The target is a DUF2958 domain-containing protein from Bacillota.

Target sequence, which may be a single domain of that protein: MKLLTKEIEEELLKYGIDGQRELVFHSKVIARYFNPYGVGTWLITGGKRLVDGDWLLFGYVSLIYNEWGYILLSELESLKLGNEIPIIERDRYLRENTTVHDECVRLGIREFEYE

Starting nanobody, numbered straight along the chain rather than by an antibody scheme: QVQLVESGGGLVQAGDSLRLSCAASGRSVILYNTGWFRQALGKEREFVAVIEAVEGDTYYTDSVKGRFTISRDNAKNTVYLQMNSLKPEDTAVYYCARRNNPFLENYYDPSKYKYWGQGTQVTVSS

Modelled complex:
């Protein structure tokens, strides 16, 4: 599944990596990525293109721990079931203008402030 | 899981140079703020330098400005501290540390760093 659409790319460029920094959990979710086979949700709020063509993303990440952090798009794309099948999917039903808080409530994810 | 391993410490004379390395396992150094701290015998751990995630902006404690340079090699997943014009006052155990918080508020505070190496001893004789 394609993780970075033209629409998501445009939103990432609009906000940049730091554009929503002060909003914290009120940040707009530009994209949600998730593992349909188990644990993993990435609530993306910003990003920038790197010189090598990869993307640096910033967001609230729910795995074993829930925390804010940077993610490389290539890291998400490299996760595969067996040797060949990409694991991570893009939420195609993300509500327009949903916030990190709204998604945390909907998904039952605990919110932890920046440390 | 992140493991940080410092190396490059030793016994040197005042005025000499050393380069410390902080080799990281796991996720790329570009994703973290990485700092160097030091602890002299009988003193508290103090901030030395930090390199910012992504952009790589650098910040130093006043006593090392112009003498020490923090840098990174993304391909080797390693952060360096080049220490020039060493003084006896630089004698300490040097630690590298990674910060989970991607922002630089209070970068000088060791309590804001989650992952620590074991340290490497630097001794500068007069």
């Amino acid at each position: 599944m394609k993780l970075l659409t033209k629409e998501i790319e445009e939103e990432l460029l609009k906000y940049g990596i730091d554009g929503q920094r002060e909003l914290v959990f009120h940040s707009k979710v530009i994209a949600r990525y998730f593992n349909p086979y188990g644990v993993g949700t990435w609530l993306i709020t910003g990003g920038k293109r790197l010189v090598d063509g990869d993307w640096l993303l910033f967001g609230y990440v729910s795995l074993i721990y829930n925390e804010w952090g940077y993610i490389l798009l290539s890291e998400l794309e490299s996760l595969k079931l067996g040797n060949e099948i990409p694991i991570i999917e893009r939420d195609r039903y993300l509500r327009e203008n949903t916030t990190v808080h709204d998604e945390c409530v909907r998904l039952g994810i605990r919110e932890f402030e920046y440390e | 899981q992140v493991q940080l391993v410092e190396s490059g410490g030793g016994l040197v004379q005042a005025g000499d140079s050393l380069r410390l390395s902080c080799a990281a396992s796991g996720r790329s150094v570009i994703l973290y703020n990485t700092g160097w701290f030091r602890q002299a015998l009988g003193k508290e751990r103090e901030f030395v330098a930090v390199i910012e995630a992504v952009e790589g902006d650098t910040y130093y404690t006043d006593s090392v400005k112009g003498r020490f340079t923090i840098s990174r090699d993304n391909a080797k997943n390693t952060v360096y501290l080049q220490m020039n014009s060493l003084k006896p006052e630089d004698t300490a155990v040097y630690y590298c540390a990674r910060r989970n918080n991607p922002f630089l508020e209070n970068y000088y505070d060791p309590s804001k760093y989650k992952y620590w190496g074991q340290g490497t001893q630097v001794t500068v004789s007069s």

Every structure and every change in binding described here comes from computation, not from measurement.

With P102I and E105V applied, binding to the target is predicted to be sharply reduced. In the starting nanobody, Pro102 of CDR3 rests against the target's Phe58 and Tyr70, while Glu105 forms a salt bridge with the target's Arg21. The variant cannot be placed on the target reliably. Valine cannot make that bridge and isoleucine lacks proline's loop-stiffening ring, so either swap could be responsible. The starting sequence remains the working design.

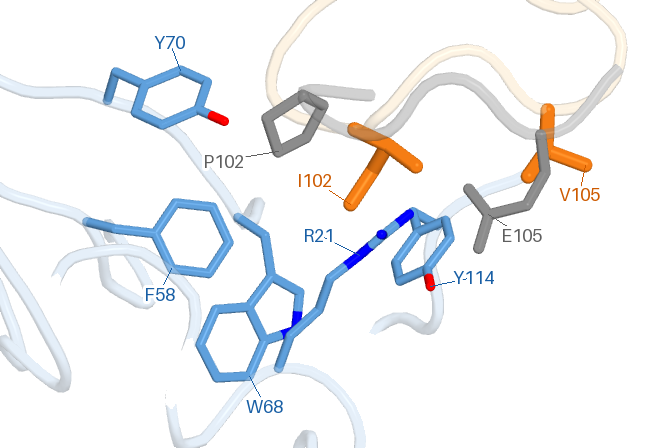
P102I and E105V with the target's Arg21, Phe58 and Tyr70, showing old side chains in gray, new ones in orange and target residues in blue. Dashes in these pictures mark polar contacts in a single prediction; the text goes by what most predictions agree on, which may be fewer bonds.

The R99K and P102I variant's predicted binding underperforms the working design. The binder's Arg99, also in CDR3, only grazes the target's Glu115, and lysine keeps its charge, yet again no dependable binding position emerges. Both setbacks share P102I, which suggests that proline suits the target's aromatic patch, though neither tests it alone.

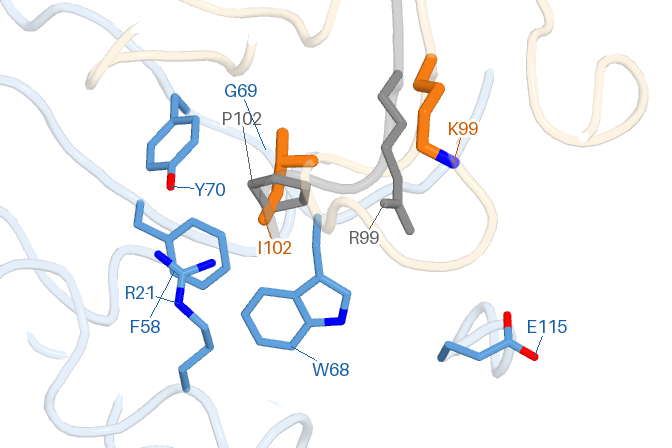
P102I and R99K with the target's Phe58, Tyr70 and Glu115.

Against the target, E52D with V54A makes for a better predicted binder. Both swaps shorten CDR2 side chains. Position 52 makes no lasting contact either way, while Ala54 keeps valine's contact with the target's Tyr70 and gives up Leu56.

The nanobody also shifts. In CDR1, Val29 reaches the target's Trp42, and Ile30 reaches Val61 and Glu67. Meanwhile the binder's Arg27 loses its hydrogen bond to the target's Tyr70 backbone, Ala53 leaves Tyr70, and Asn100 loses its hydrogen bond to Glu67. Less bulk may let CDR2 settle more comfortably. This becomes the working design.

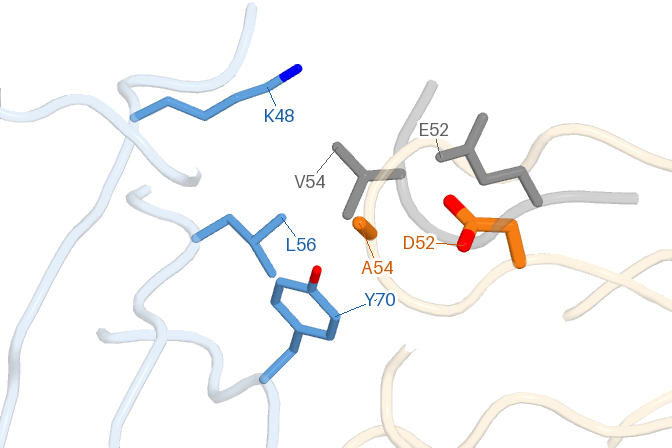
V54A and E52D with the target's Lys48, Leu56 and Tyr70.

Looking at T34M with F103Y, the predicted binding verdict is neutral. Position 34 in CDR1 has no stable target contact before or after. In CDR3, Tyr103 keeps phenylalanine's contacts with the target's Arg21, Phe58 and Tyr114, and adds a hydrogen bond to the Arg21 backbone.

The nanobody moves too: Arg27 and Ala53 return to the target's Tyr70 and Leu31 meets Ile71, while Val29 and Ile30 lose their recent contacts. Gains and losses may cancel. Neither swap is kept.

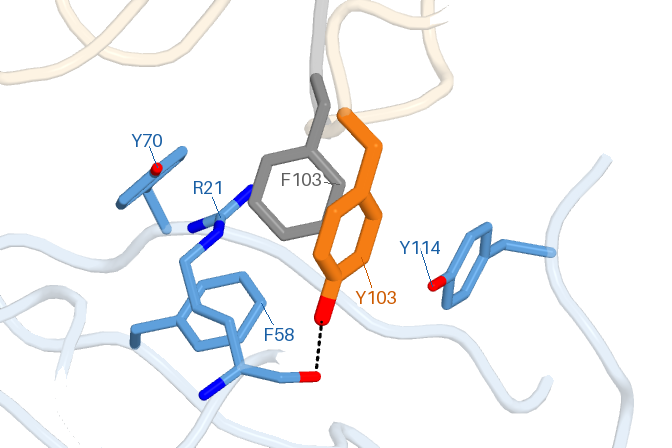
F103Y with the target's Arg21, Phe58, Tyr70 and Tyr114.

With F103Y and N106G applied, binding is expected to be greatly reduced. Tyr103 touches the same target residues, but this time without the hydrogen bond, and position 106 in CDR3 has no regular partner either way. Arg27 and Ala53 again regain the target's Tyr70 as Val29 and Ile30 let go. Glycine might loosen the loop that presents the tyrosine, but the contacts do not account for so large a drop.

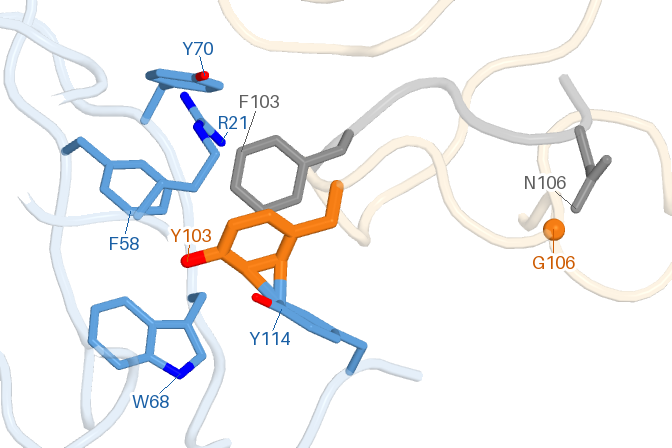
F103Y and N106G with the target's Arg21, Phe58 and Tyr114.

The N106G and K114D variant's modelled binding outperforms the working design. Neither CDR3 position holds a steady contact before or after; the binder's Lys114 has already lost its starting salt bridge to the target's Glu67. The nanobody shifts so that Arg27 bonds to the target's Tyr70 backbone, Ala53 meets Tyr70 and Leu31 meets Ile71, at the expense of the Val29 and Ile30 contacts.

That same exchange brought no gain with T34M and F103Y, so the benefit may lie in loop shape or charge. Both swaps join the working design, and N106G evidently is not harmful in every setting.

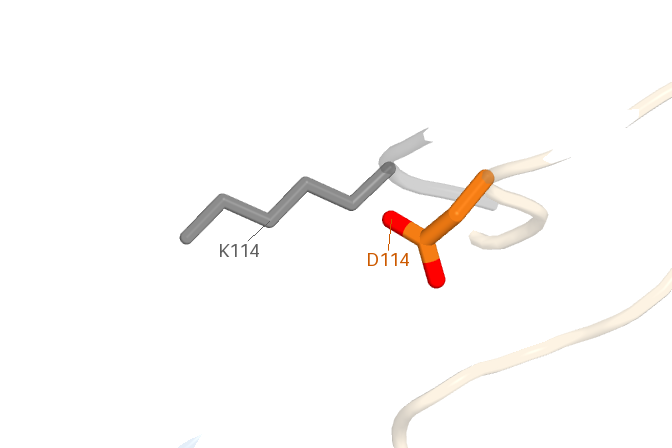
K114D, with no target residue near enough to be drawn.

Against the target, L31Y with E55R makes for a much worse predicted binder. Leu31 in CDR1 lies across the target's Tyr70, Ile71 and Leu72. Glu55 in CDR2 touches the target's Ile17 and forms a salt bridge with Lys48, although it also sits near the negative Asp18. Arginine might suit Asp18 but would face Lys48 with a like charge, and tyrosine may crowd leucine's spot. The variant finds no convincing placement.

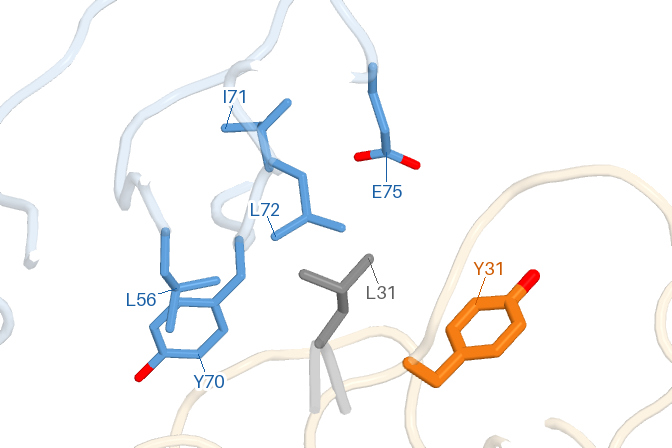
L31Y laid onto the earlier design's pose, with the target's Tyr70, Ile71 and Leu72.

Looking at E55D with F103V, the predicted verdict is strongly unfavorable. Aspartate keeps the charge at position 55 but has less reach toward the target's Lys48. Valine removes the ring that Phe103 sets among the target's Arg21, Phe58, Trp68 and Tyr114. With no trustworthy model of the complex, either shortening is a plausible cause.

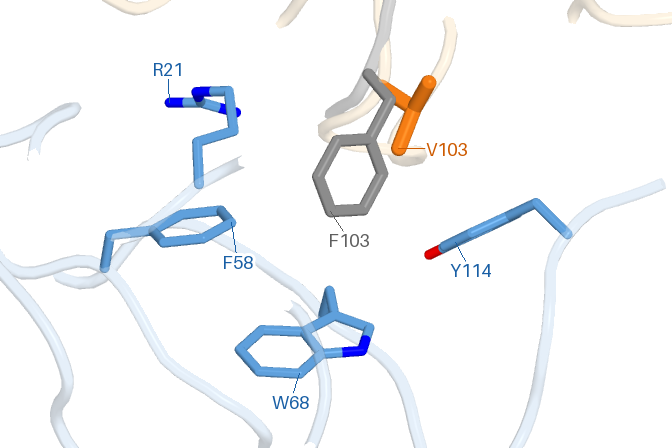
F103V laid onto the earlier design's pose, with the target's Arg21, Phe58, Trp68 and Tyr114.

With L31R and A53L applied, modelled binding falls steeply. Arg31 stays against the target's Tyr70, forms a hydrogen bond with it through their backbones and makes a salt bridge with Glu75, but gives up leucine's contacts with Ile71 and Leu72. Leu53 touches Tyr70, as alanine did.

The nanobody slides, bringing Val29 and Ile30 back onto the target. Arg27 loses both its Tyr70 hydrogen bond and its own bridge to Glu75, and Glu55 leaves the target's Ile17. The new polar contacts seem largely to replace existing ones, while hydrophobic contact along this strand is lost.

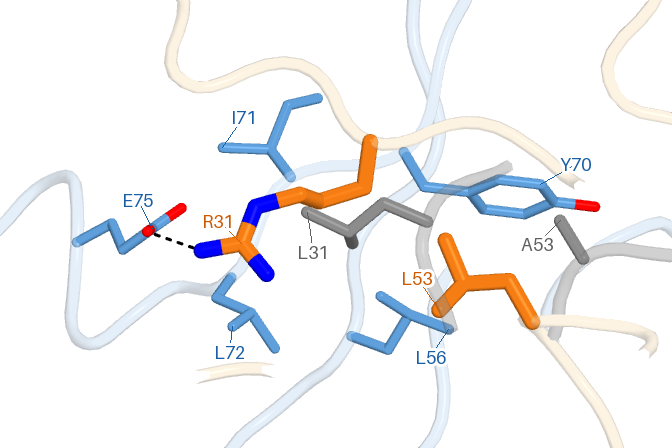
L31R and A53L with the target's Tyr70, Ile71, Leu72 and Glu75.

The A54Y and F103Q variant is predicted to trail the working design by a wide margin. A large ring replaces the methyl group that Ala54 holds against the target's Tyr70, and a polar amide replaces Phe103 in its mostly aromatic surroundings. No credible complex results. Crowding at one site and lost ring contact at the other are both reasonable explanations.

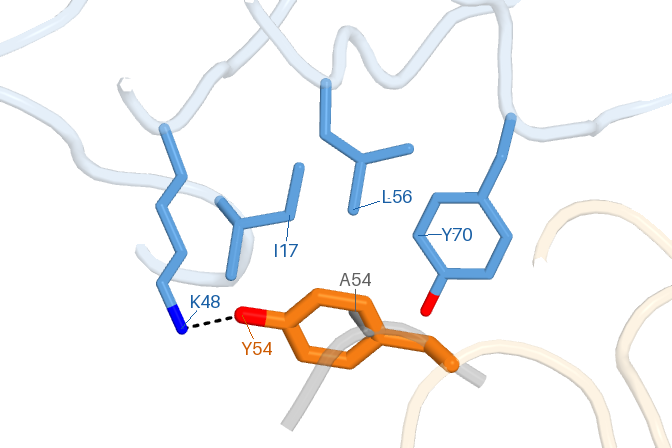
A54Y with the target's Ile17, Lys48, Leu56 and Tyr70.

Against the target, I30G with F103M makes for a far weaker binder in the prediction, and its position is left uncertain. The binder's Ile30 only brushes the target's Leu50 and Leu56, but glycine could also make CDR1 floppier. Methionine is hydrophobic, yet offers the target's Phe58 and Trp68 no flat face. Together with the valine and glutamine variants, this hints that position 103 needs a ring.

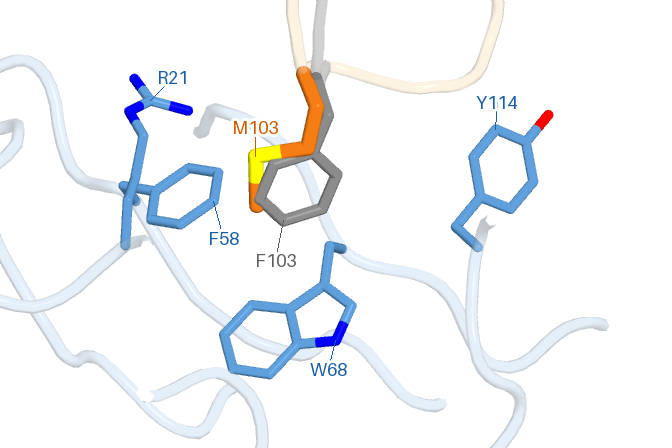
F103M with the target's Arg21, Phe58, Trp68 and Tyr114.

For R27L with L31F, the computed verdict is heavily unfavorable. Leucine at 27 can reproduce neither arginine's hydrogen bond to the target's Tyr70 backbone nor its salt bridge with Glu75. Phenylalanine at 31 remains hydrophobic but may be too broad for leucine's place on the target's Tyr70, Ile71 and Leu72. The prediction settles on no clear arrangement.

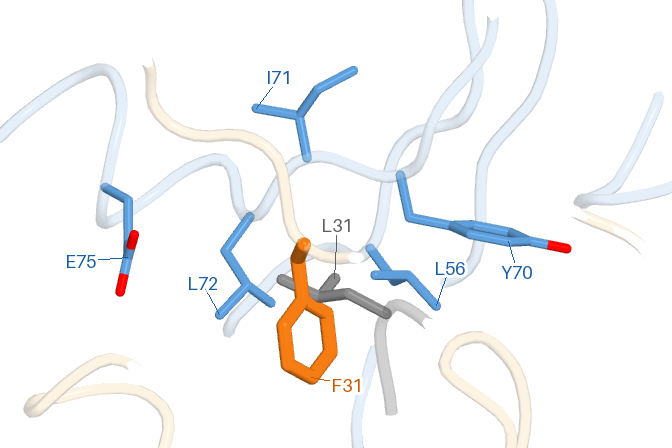
L31F with the target's Tyr70, Ile71, Leu72 and Glu75.

With A54F and N101F applied, binding is expected to be severely reduced. The binder's Ala54 sits against the target's Tyr70, and Asn101 in CDR3 against the target's Tyr114. Although new rings could in principle stack on those tyrosines, the variant has no reliable fit. As with A54Y, the likely lesson is that position 54 has little room, though Phe101 may share the blame.

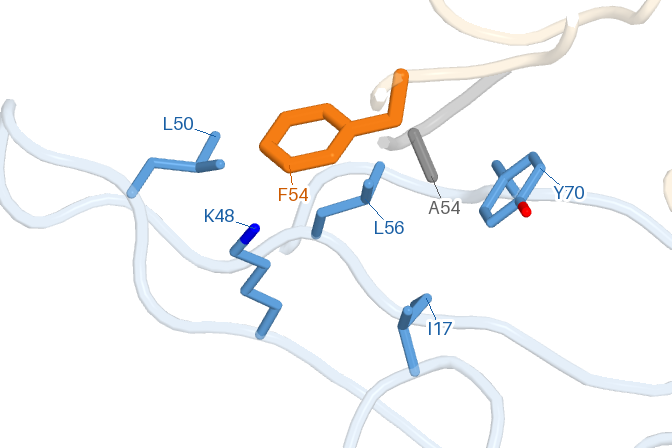
A54F with the target's Leu50, Leu56 and Tyr70.

The N33P and F103Y variant's predicted binding surpasses the working design. Tyr103 keeps the ring against the target's Arg21, Phe58 and Trp68, gives up Tyr114, and hydrogen-bonds to the Arg21 backbone. Position 33 in CDR1 has no steady contact as either residue, but nearby Ile30 now rests on the target's Leu56, perhaps because proline firms up the loop.

F103Y has now appeared in neutral, much worse and better designs, so its value seems to depend on the surrounding sequence. Both swaps enter the working design.

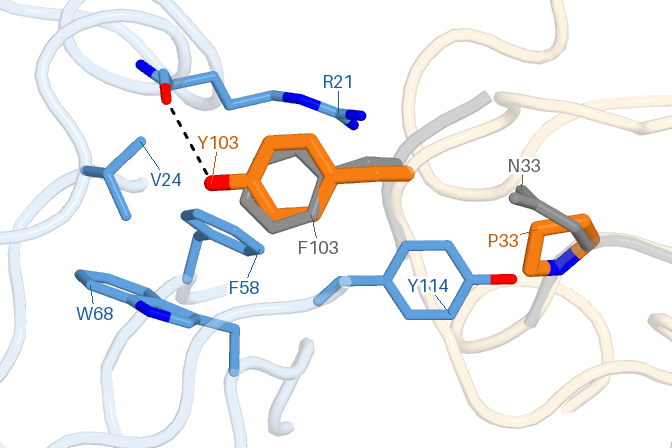
F103Y and N33P with the target's Arg21, Val24, Phe58 and Trp68.

Against the target, N101G with E105D makes for a worse predicted binder. Gly101 loses asparagine's contact with the target's Tyr114. The binder's Glu105 no longer has a steady partner by this stage, and aspartate only skims the target's Glu115. Tyr103 picks up Tyr114 but loses both its contact and its hydrogen bond with Arg21, while Glu55 leaves the target's Ile17. The swaps may disturb how CDR3 holds its tyrosine, and neither is kept.

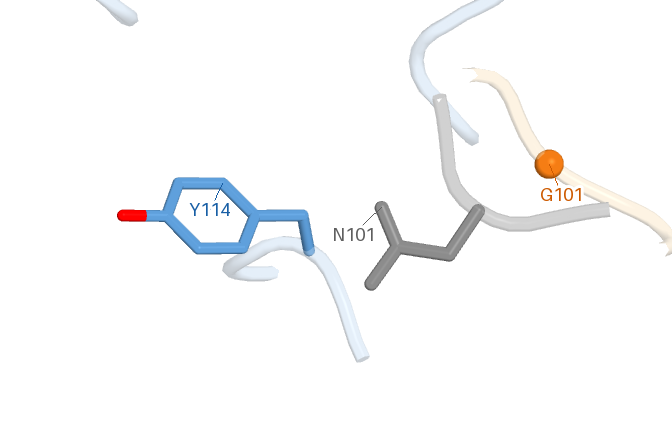
N101G with the target's Tyr114.

Looking at D52W with A54P, the predicted verdict is decidedly unfavorable. The binder's Asp52 has only a marginal contact with the target's Arg21. Trp52 instead lands on the target's Tyr70, while Pro54 trades Tyr70 for Leu56.

The nanobody shifts, bringing Val29 onto the target's Trp42 and Leu79, and Ile30 onto Val61. In exchange, Arg27 loses its hydrogen bond to Tyr70, Ile30 leaves Leu56 and Leu31 leaves Ile71. A bulkier, stiffer CDR2 may pry CDR1 off these strands.

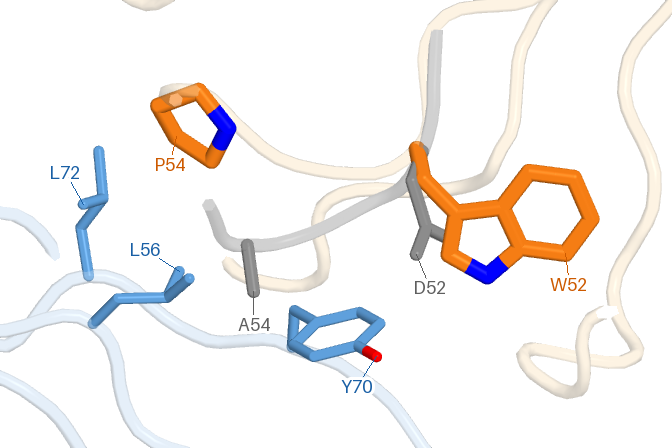
A54P and D52W, with the old binder laid onto the new pose beside the target's Leu56, Tyr70 and Leu72.

The best design overall carries N33P, E52D, V54A, F103Y, N106G and K114D. It is predicted to bind far better than the start, with a confidently modelled interface.

Its sequence: QVQLVESGGGLVQAGDSLRLSCAASGRSVILYPTGWFRQALGKEREFVAVIDAAEGDTYYTDSVKGRFTISRDNAKNTVYLQMNSLKPEDTAVYYCARRNNPYLEGYYDPSKYDYWGQGTQVTVSS

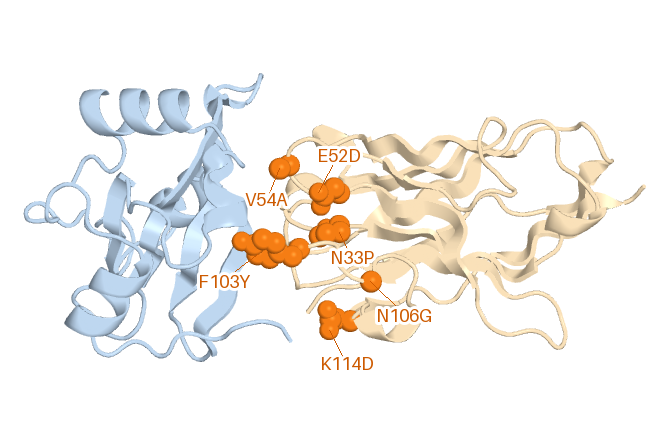
The whole final complex, with the target in pale blue, the binder in pale orange and side chains that differ from the start as orange spheres.

The predictions favor a binder that surrounds the target's Tyr70 with all three CDRs, though paired swaps make each position's preference an inference. In CDR1, they favor arginine at 27 for the target's Tyr70 backbone and Glu75, isoleucine at 30 for Leu56, and leucine at 31 for Tyr70, Ile71 and Leu72. In CDR2, they favor small alanines at 53 and 54 against Tyr70, and a glutamate at 55 that reaches the target's Lys48 and Ile17.

In CDR3, they favor Asn101 beside the target's Tyr114, and Pro102 against the target's Phe58, Trp68 and Tyr70, with its backbone hydrogen-bonded to Arg21. Position 103 appears to need an aromatic ring among Arg21, Phe58 and Trp68, and tyrosine can add a bond to the Arg21 backbone.

The predictions discourage bulk at binder positions 52 to 54, rings or arginine at 31, a shortened or reversed charge at 55, and loss of Arg27, Pro102 or the ring at 103. Every improvement includes a swap at a position with no steady target contact, so the residues that shape the loops deserve attention too.